Designing a nanobody against ribosomal protein L29

How can a binder cover greasy side chains when charged ones lie right beside them? That is the problem posed by 50S ribosomal protein L29 from Bacillus weihaiensis, whose helices mix leucine, valine and isoleucine with arginine and acidic residues, next to a loop at the start of the chain. The structures here are modeled, and every effect on binding is a prediction drawn from them rather than a measurement.

The target sequence is: MSYSSIEIKDMNLVSLVELKRRIQVDLAKVDLRLEETPRDSILVSRRSQLAKLYAEVSREQHRRKLVRENVN

The starting nanobody is: QVQLVESGGGLVQAGGSLRLSCAASGSISGDNVMGWYRQAPGKERELVAAISRRGLTEYADSVKGRFTISRDNAKNTVYLQMNSLKPEDTAVYYCNFHSISIRGGRVIISFYWGKGTPVTVSS

Predicted structure:
């Protein structure tokens, strides 16, 4: 029995898709709350962090697509 | 913590079938992905199949069309139905579980392996 932490680059494809979906859900929730309190600095910071994470996951997905196509 | 128990491995002739099971217990909540990896002697561990709680699946090219992954969310159990087995499928099969969450803009991944269940396919 064991466990370990892994980086985005080591996640399987199903896990990357599920992570991206979760980020999109969280972004939508933060955006709704920001409509009510637009100057909440905690929400603004959280939105920025989620957007950066979304970009990181998207870059990894695109990297894998490019590697797969170049191998062939 | 999460504990994983695999079962269903064994010896089978080429062309035969086996069904692997892996039950997860412990602190199980939220989004998670379960799957199967395998490692043959002298080779690297490779993904065989993965499945999310929502039923999204992924298969290695070498097993696509022959293996089917499924899960029972109520029992936190993942299954691998292996049909049309070949000697090349001989390996130790490892159950994998990981949960995915986001806290404070950080990804938190709890990642677990089973002890493995050996599968031998004779020609």
């Amino acid at each position: 029995m064991s466990y370990s932490s892994i980086e985005i680059k080591d996640m399987n494809l199903v896990s990357l898709v599920e992570l991206k979906r979760r980020i999109q859900v969280d972004l939508a929730k933060v955006d709704l709350r920001l409509e009510e309190t637009p100057r909440d600095s905690i929400l603004v910071s959280r939105r920025s962090q989620l957007a950066k994470l979304y970009a990181e996951v998207s870059r990894e997905q695109h990297r894998r697509k490019l590697v797969r196509e170049n191998v062939n | 913590q999460v504990q994983l128990v695999e079962s269903g491995g064994g010896l089978v002739q080429a062309g035969g079938s086996l069904r692997l099971s892996c039950a997860a217990s412990g602190s199980i909540s939220g989004d998670n992905v379960m799957g199967w990896y395998r490692q043959a002697p002298g080779k690297e561990r490779e993904l065989v199949a993965a499945i999310s709680r929502r039923g999204l699946t992924e298969y290695a090219d070498s097993v696509k069309g022959r293996f089917t992954i499924s899960r029972d969310n109520a029992k936190n159990t993942v299954y691998l139905q292996m049909n049309s087995l070949k000697p090349e499928d001989t390996a130790v099969y490892y159950c994998n579980f990981h949960s995915i969450s986001i806290r404070g803009g950080r990804v938190i991944i709890s990642f677990y392996w089973g002890k493995g269940t050996p599968v031998t396919v004779s020609s």

Numbering runs sequentially along each chain, with no antibody scheme. Replacements are always in the binder, and each step is compared with the reference, the best design up to that point.

Is I102R/F111S likely to strengthen binding? Yes, and both replacements enter the reference. In CDR3, position 102 trades packing against target R22, I23 and L50 for a salt bridge with target D26, despite nearby positive charges. F111 only grazes target S2, whereas S111 makes a backbone hydrogen bond with target S4. Either change could account for the gain.

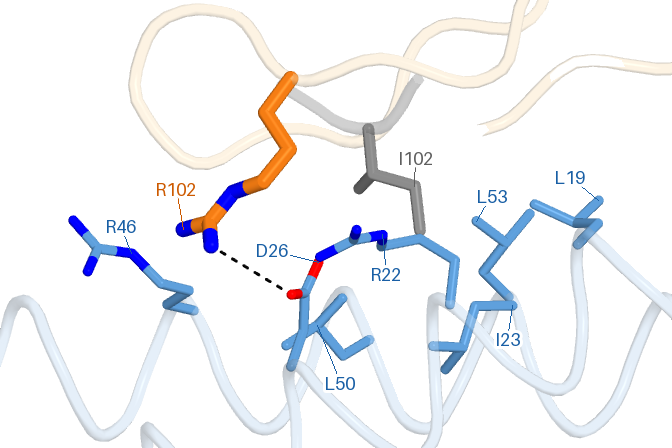
I102R near target R22, D26 and R46, with the old side chain gray, the new one orange and target residues blue. In every panel, a dashed line is a polar contact in that particular model; some don't hold up in repeat predictions, and the text doesn't count them.

Is the Y112F variant predicted to bind worse than the reference? No, it is about equivalent, and Y112 stays. Either CDR3 ring rests against target Y3, so the hydroxyl seems to add little.

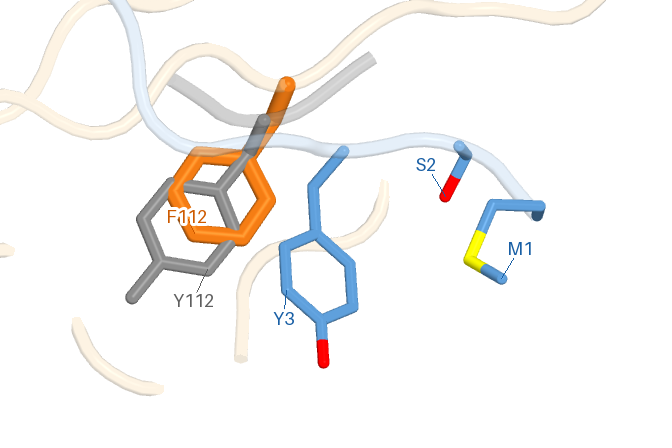
Y112F beside target M1, S2 and Y3.

Is I109V a help, a hindrance or neither for predicted binding? A help, and it is carried forward. Valine keeps this CDR3 position's contacts with target I6, M11 and L19 and adds a backbone hydrogen bond to target I6. The shorter side chain may let the backbones approach, apparently outweighing the packing lost between binder V107 and target L53, and between binder R102 and target D26.

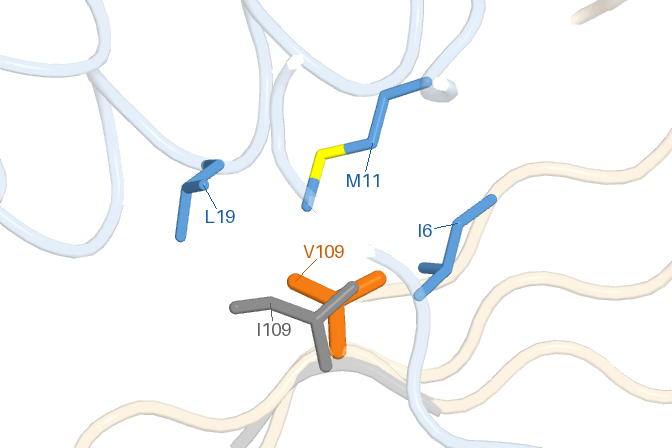
I109V with target I6, M11 and L19.

Should R54Y/I108D tighten binding? No, it probably weakens it greatly. In CDR2, R54 forms a salt bridge with target E18; tyrosine lies against target E18 and R21 but has no charge to pair. In CDR3, position 108 loses its faint touch on target S5, and neighboring V109 loses its backbone bond. The damage could come from either loop.

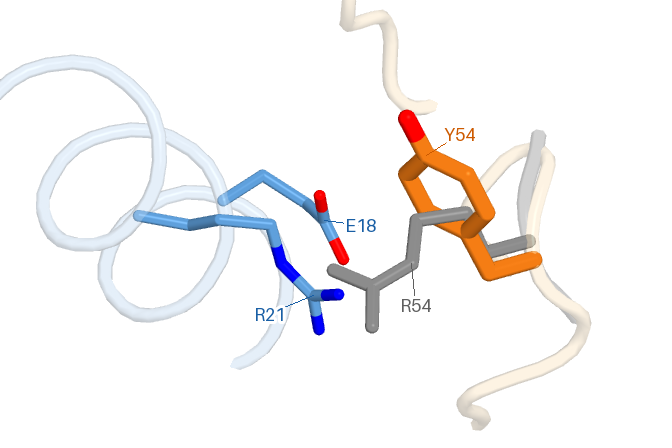
R54Y beside target E18 and R21.

Does R102I/V109I bind worse than the reference in the model? Yes, it is worse. I102 nestles among target L19, I23, L50 and L53 but gives up the salt bridge to target D26. I109 keeps only its packing on target I6, without the backbone bond. The new hydrophobic contacts apparently do not repay these losses.

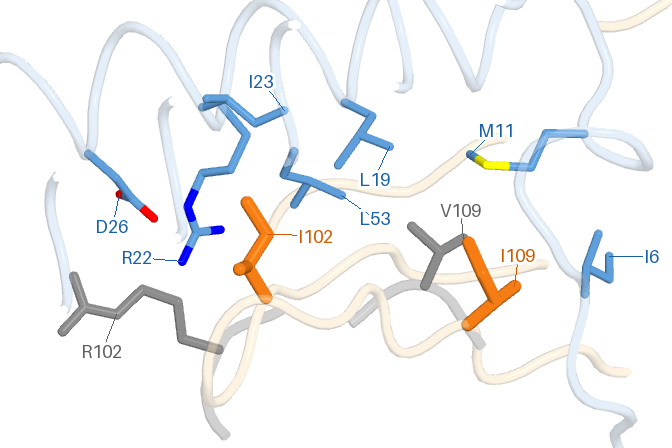
R102I/V109I with target I6, M11, L19, I23 and D26.

What is the computed verdict on R54N/E58M? A large hindrance, with a shifted pose. N54 finds no lasting partner in place of target E18. Also in CDR2, E58 accepts hydrogen bonds from the backbone of target L13 and V14, whereas methionine merely leans on target V14. Two polar anchors vanish together, so their shares cannot be separated.

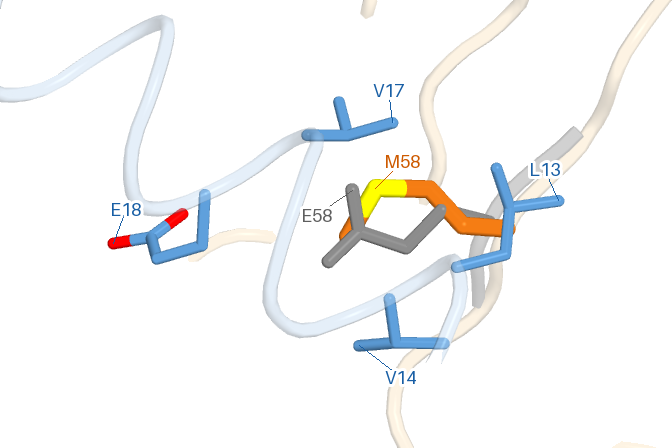
E58M near target L13, V14, V17 and E18, with the two binders superimposed.

Is R54G/L56I/V109I likely to improve binding? No, it probably weakens it greatly, and the nanobody docks differently. Glycine has no side chain to reach target E18. CDR2 position 56 moves from target V14 and V17 to R21 and R22, while I109 leaves its hydrophobic patch and just brushes target D31 and R47. These contacts reflect the whole rearrangement and say little about any one replacement.

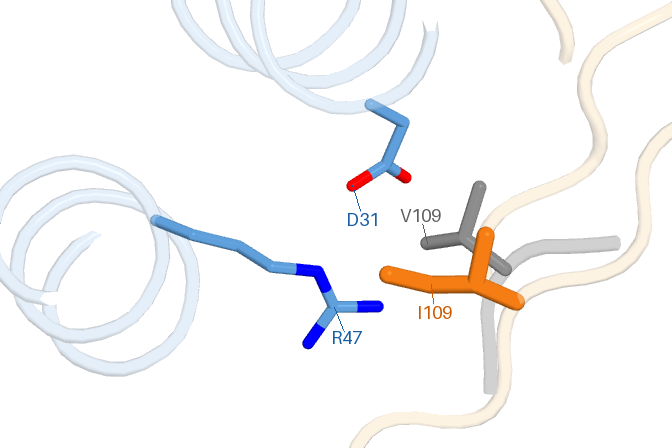
V109I with target D31 and R47, the two binders superimposed.

Is L56Y/S110D expected to bind worse than the reference? No, about equally, so the reference stands. Tyrosine covers target V14 and V17 as leucine does, suggesting room for a ring. In CDR3, D110 turns a marginal contact into a hydrogen bond with target S5, with no evident net benefit.

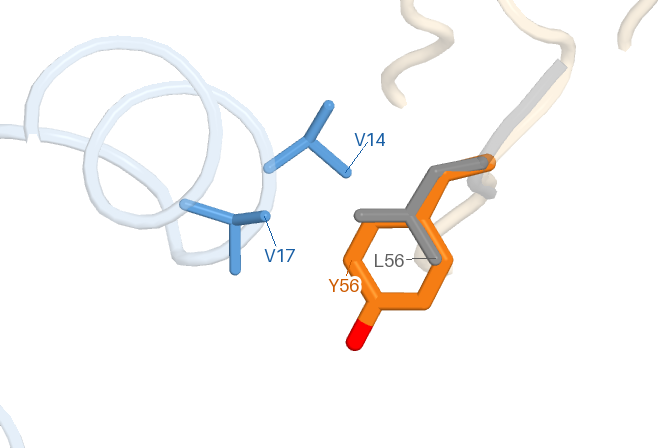
L56Y against target V14 and V17.

Does R102L/R103S help or hinder modeled binding, or do neither? It hinders. Leucine touches target R22 and D26 but cannot form arginine's salt bridge. Position 103 has no stable contact either way, and binder W113 loses a backbone bond to target S2. The lost charge pairing is a plausible cause, though it is not isolated.

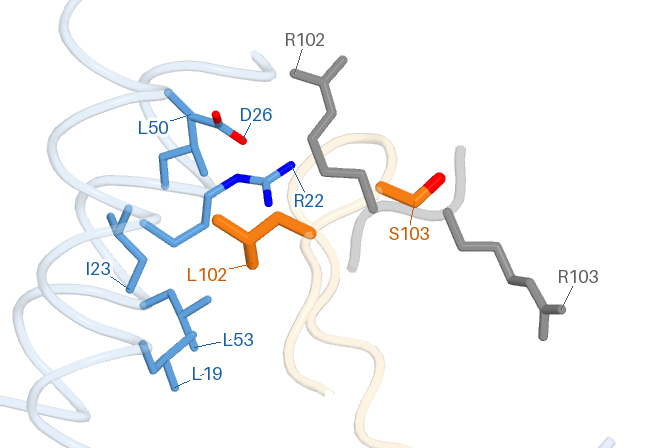
R102L/R103S near target R22, I23, D26 and L50.

Is L56I/I100V/S111D likely to strengthen binding? No, the prediction is far worse, and the model cannot place the nanobody reliably. In the reference, L56 covers target V14 and V17, I100 in CDR3 lies across target E18, L19 and R22, and S111 pairs with the backbone of target S4. Three contact points change at once, and no trustworthy new contacts reveal which matters.

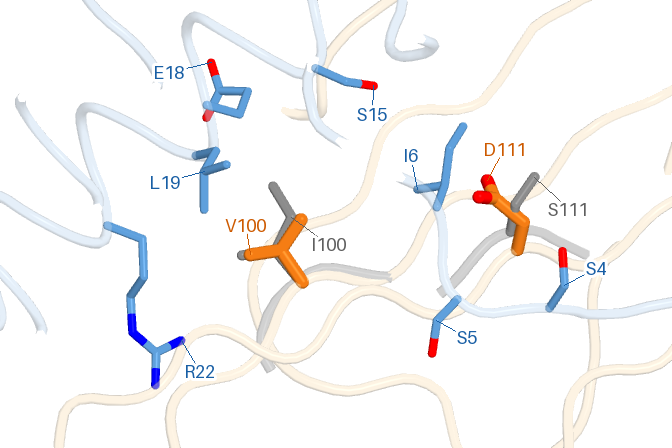
I100V and S111D near target S4, I6, L19 and R22, with the two binders superimposed.

Is R54Y/V109I a poorer predicted binder than the reference? Yes, far poorer, and it adopts another pose. Y54 lies on target V17 with no salt bridge to target E18, and I109 moves to target L27 and R47. Isoleucine at 109 is compatible with the original pose in earlier designs, which casts suspicion on losing R54, alone or in combination.

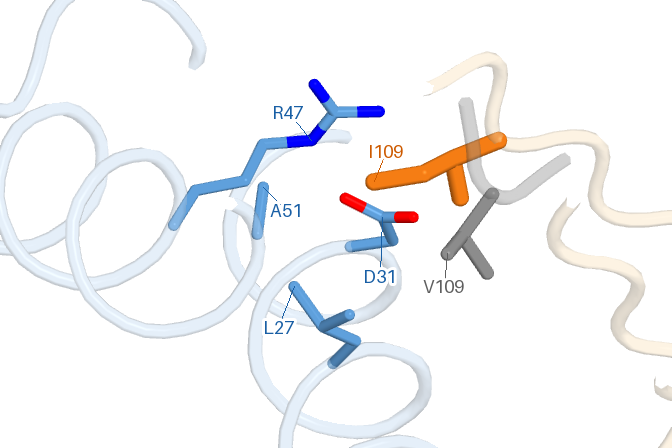
V109I with target L27, D31 and R47, the two binders superimposed.

How does the model judge V33W/A50Y/T57V? As a large hindrance, with no dependable pose. In the reference, V33 in CDR1 sits against target V14, S15 and E18, A50 in CDR2 also meets target V14, and T57 hardly reaches it. Two large rings may overcrowd this spot, but there is no reliable structure to confirm that.

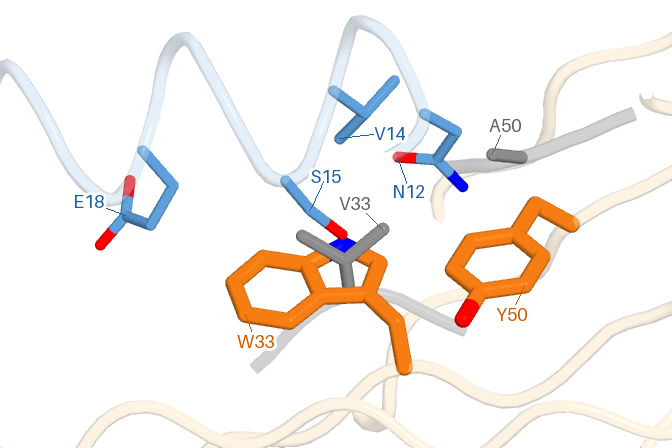
V33W and A50Y near target N12, V14, S15 and E18.

Would A50Y/E58N be expected to improve binding? No, it probably weakens it. Y50 reaches target N12 as well as V14, but binder Y37, in the framework, loses its hydrogen bond to target N12. N58 still touches target L13, without glutamate's bonds to the backbone. Extra packing seems a poor exchange for these polar contacts.

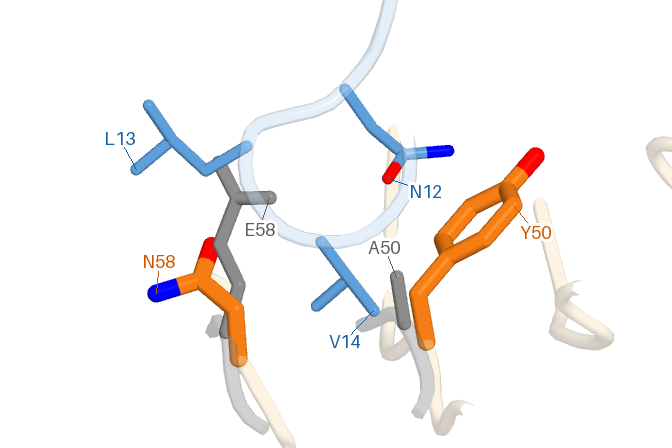
A50Y/E58N beside target N12, L13 and V14.

Does T57R/Y112F fall behind the reference in predicted binding? No, it is about level, and neither replacement is kept. Position 57 only skims target V14 with either side chain. F112 has no lasting contact with target Y3 this time, suggesting that this ring contact matters little.

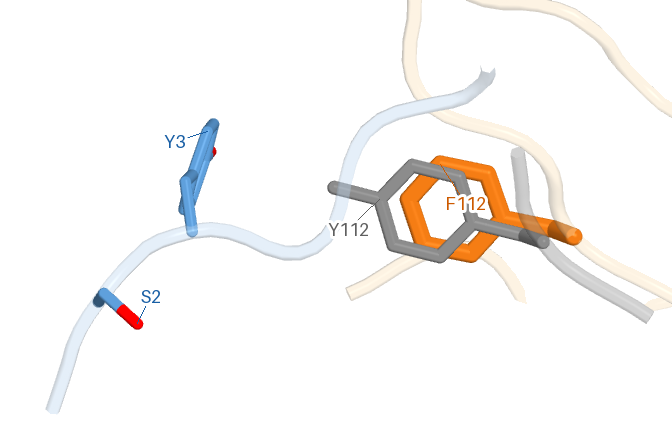
Y112F near target S2 and Y3.

Is H98N/G105S/V107L a help, a hindrance or neither in the model? A help, and all three CDR3 replacements join the reference. N98 preserves histidine's hydrogen bond to target S15. Where glycine scarcely meets target R46, S105 bonds to it through the backbone and also hydrogen bonds to target Q49. The longer L107 moves from target L19 and R22 to R22, I23 and L50, while binder R102 shifts from target R22 toward R46. Better contact with this helix may explain the gain, but no replacement earns sole credit.

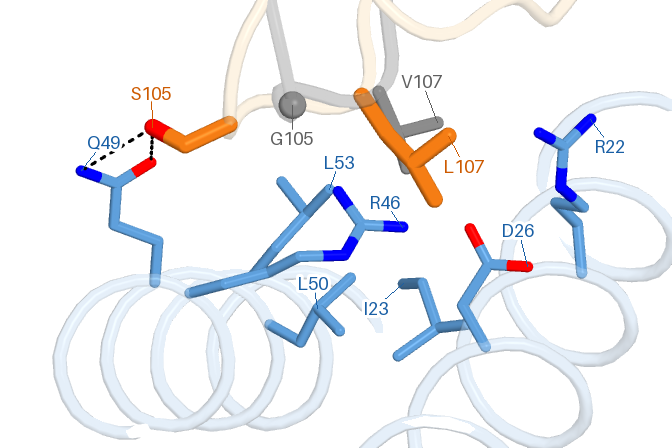
G105S and V107L with target R22, I23, R46, Q49 and L50.

Is V109E likely to strengthen binding? No, it probably weakens it. Glutamate keeps the backbone bond to target I6 and packing on I6 and M11, but loses target L19. Binder D31 also loses its salt bridge to target R21, and binder S105 its bond to target Q49. A charge among hydrophobic side chains is probably costly, since it must shed water without gaining a partner.

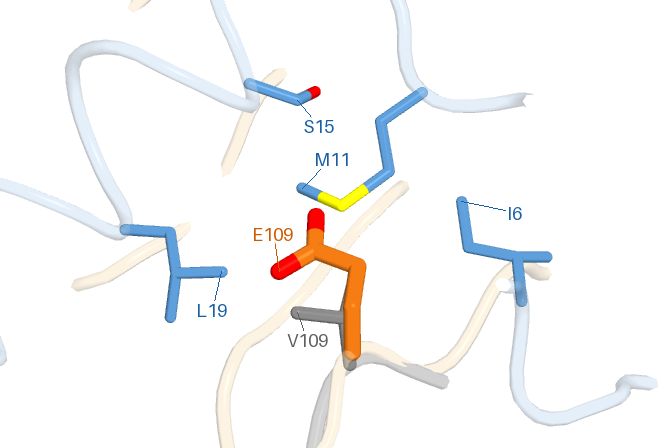
V109E among target I6, M11, S15 and L19.

Is the S105Y variant computed to bind worse than the reference? No, it is about equivalent, and serine stays. The backbone bond to target R46 survives, while packing on target I42, S45 and Q49 replaces the hydrogen bond to Q49. The exchange appears roughly even.

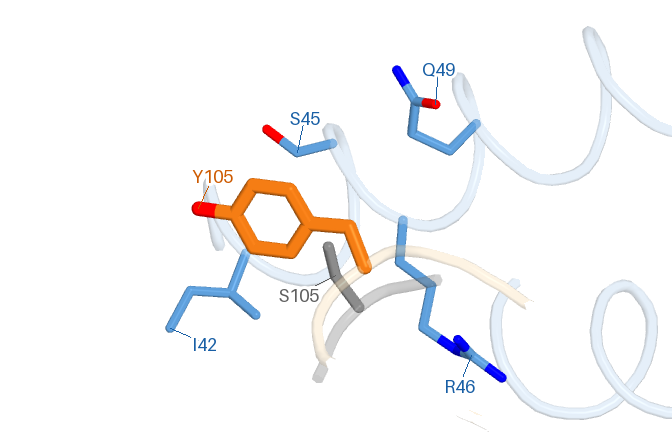
S105Y with target I42, S45, R46 and Q49.

What is the predicted verdict on V33Y/R103M? A hindrance. Y33 touches target V14, S15 and E18 just as valine does, and position 103 still has no steady partner. Binder I100 gains a backbone bond to target R22, but N98 loses its bond to target S15 and V109 its bond to target I6. The larger ring may be nudging CDR3 out of position.

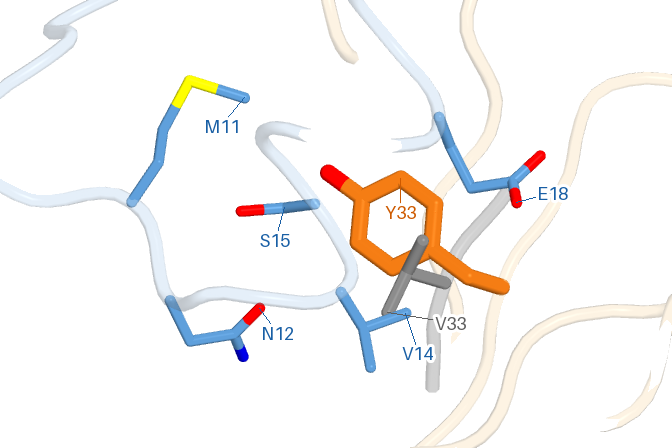
V33Y near target V14, S15 and E18.

The best design overall carries H98N/I102R/G105S/V107L/V109/F111S changes in CDR3, with valine replacing isoleucine at 109. It has a confidently modeled interface and is predicted to bind far better than the start.

Its sequence is: QVQLVESGGGLVQAGGSLRLSCAASGSISGDNVMGWYRQAPGKERELVAAISRRGLTEYADSVKGRFTISRDNAKNTVYLQMNSLKPEDTAVYYCNFNSISRRGSRLIVSSYWGKGTPVTVSS

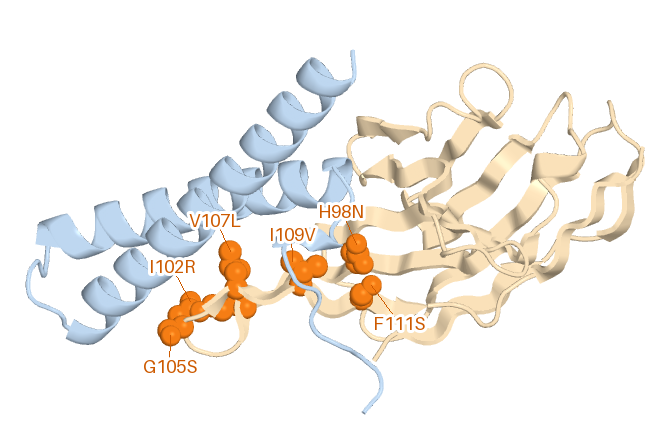
The final complex, with the target pale blue, the binder pale orange and side chains that differ from the start as orange spheres.

What does this target want from a binder? The predictions favor a CDR3 that pairs its backbone with target S4 and I6, through S111 and a compact, hydrophobic V109. Valine there has the clearest support, outperforming both isoleucine and glutamate in single replacements. Aliphatic I100 and L107 cover target L19, I23 and L50, N98 supplies a polar partner for target S15, and position 105 accepts serine or tyrosine.

The predictions also favor small side chains at binder 33 and 50 around target V14, leucine or tyrosine at 56, and E58 against the backbone of target L13 and V14. Binder D31 offers a negative charge to target R21 and R22. Arginine is favored at binder 54 and 102, with caution: neither is tested alone, and their earlier salt bridges to target E18 and D26 are not evident in the final model. Binder 57, 110 and 112 appear more forgiving. The changes to avoid are a negative charge at 109, bulky rings at 33 or 50, and combinations that remove R54 or trade polar anchors for packing alone.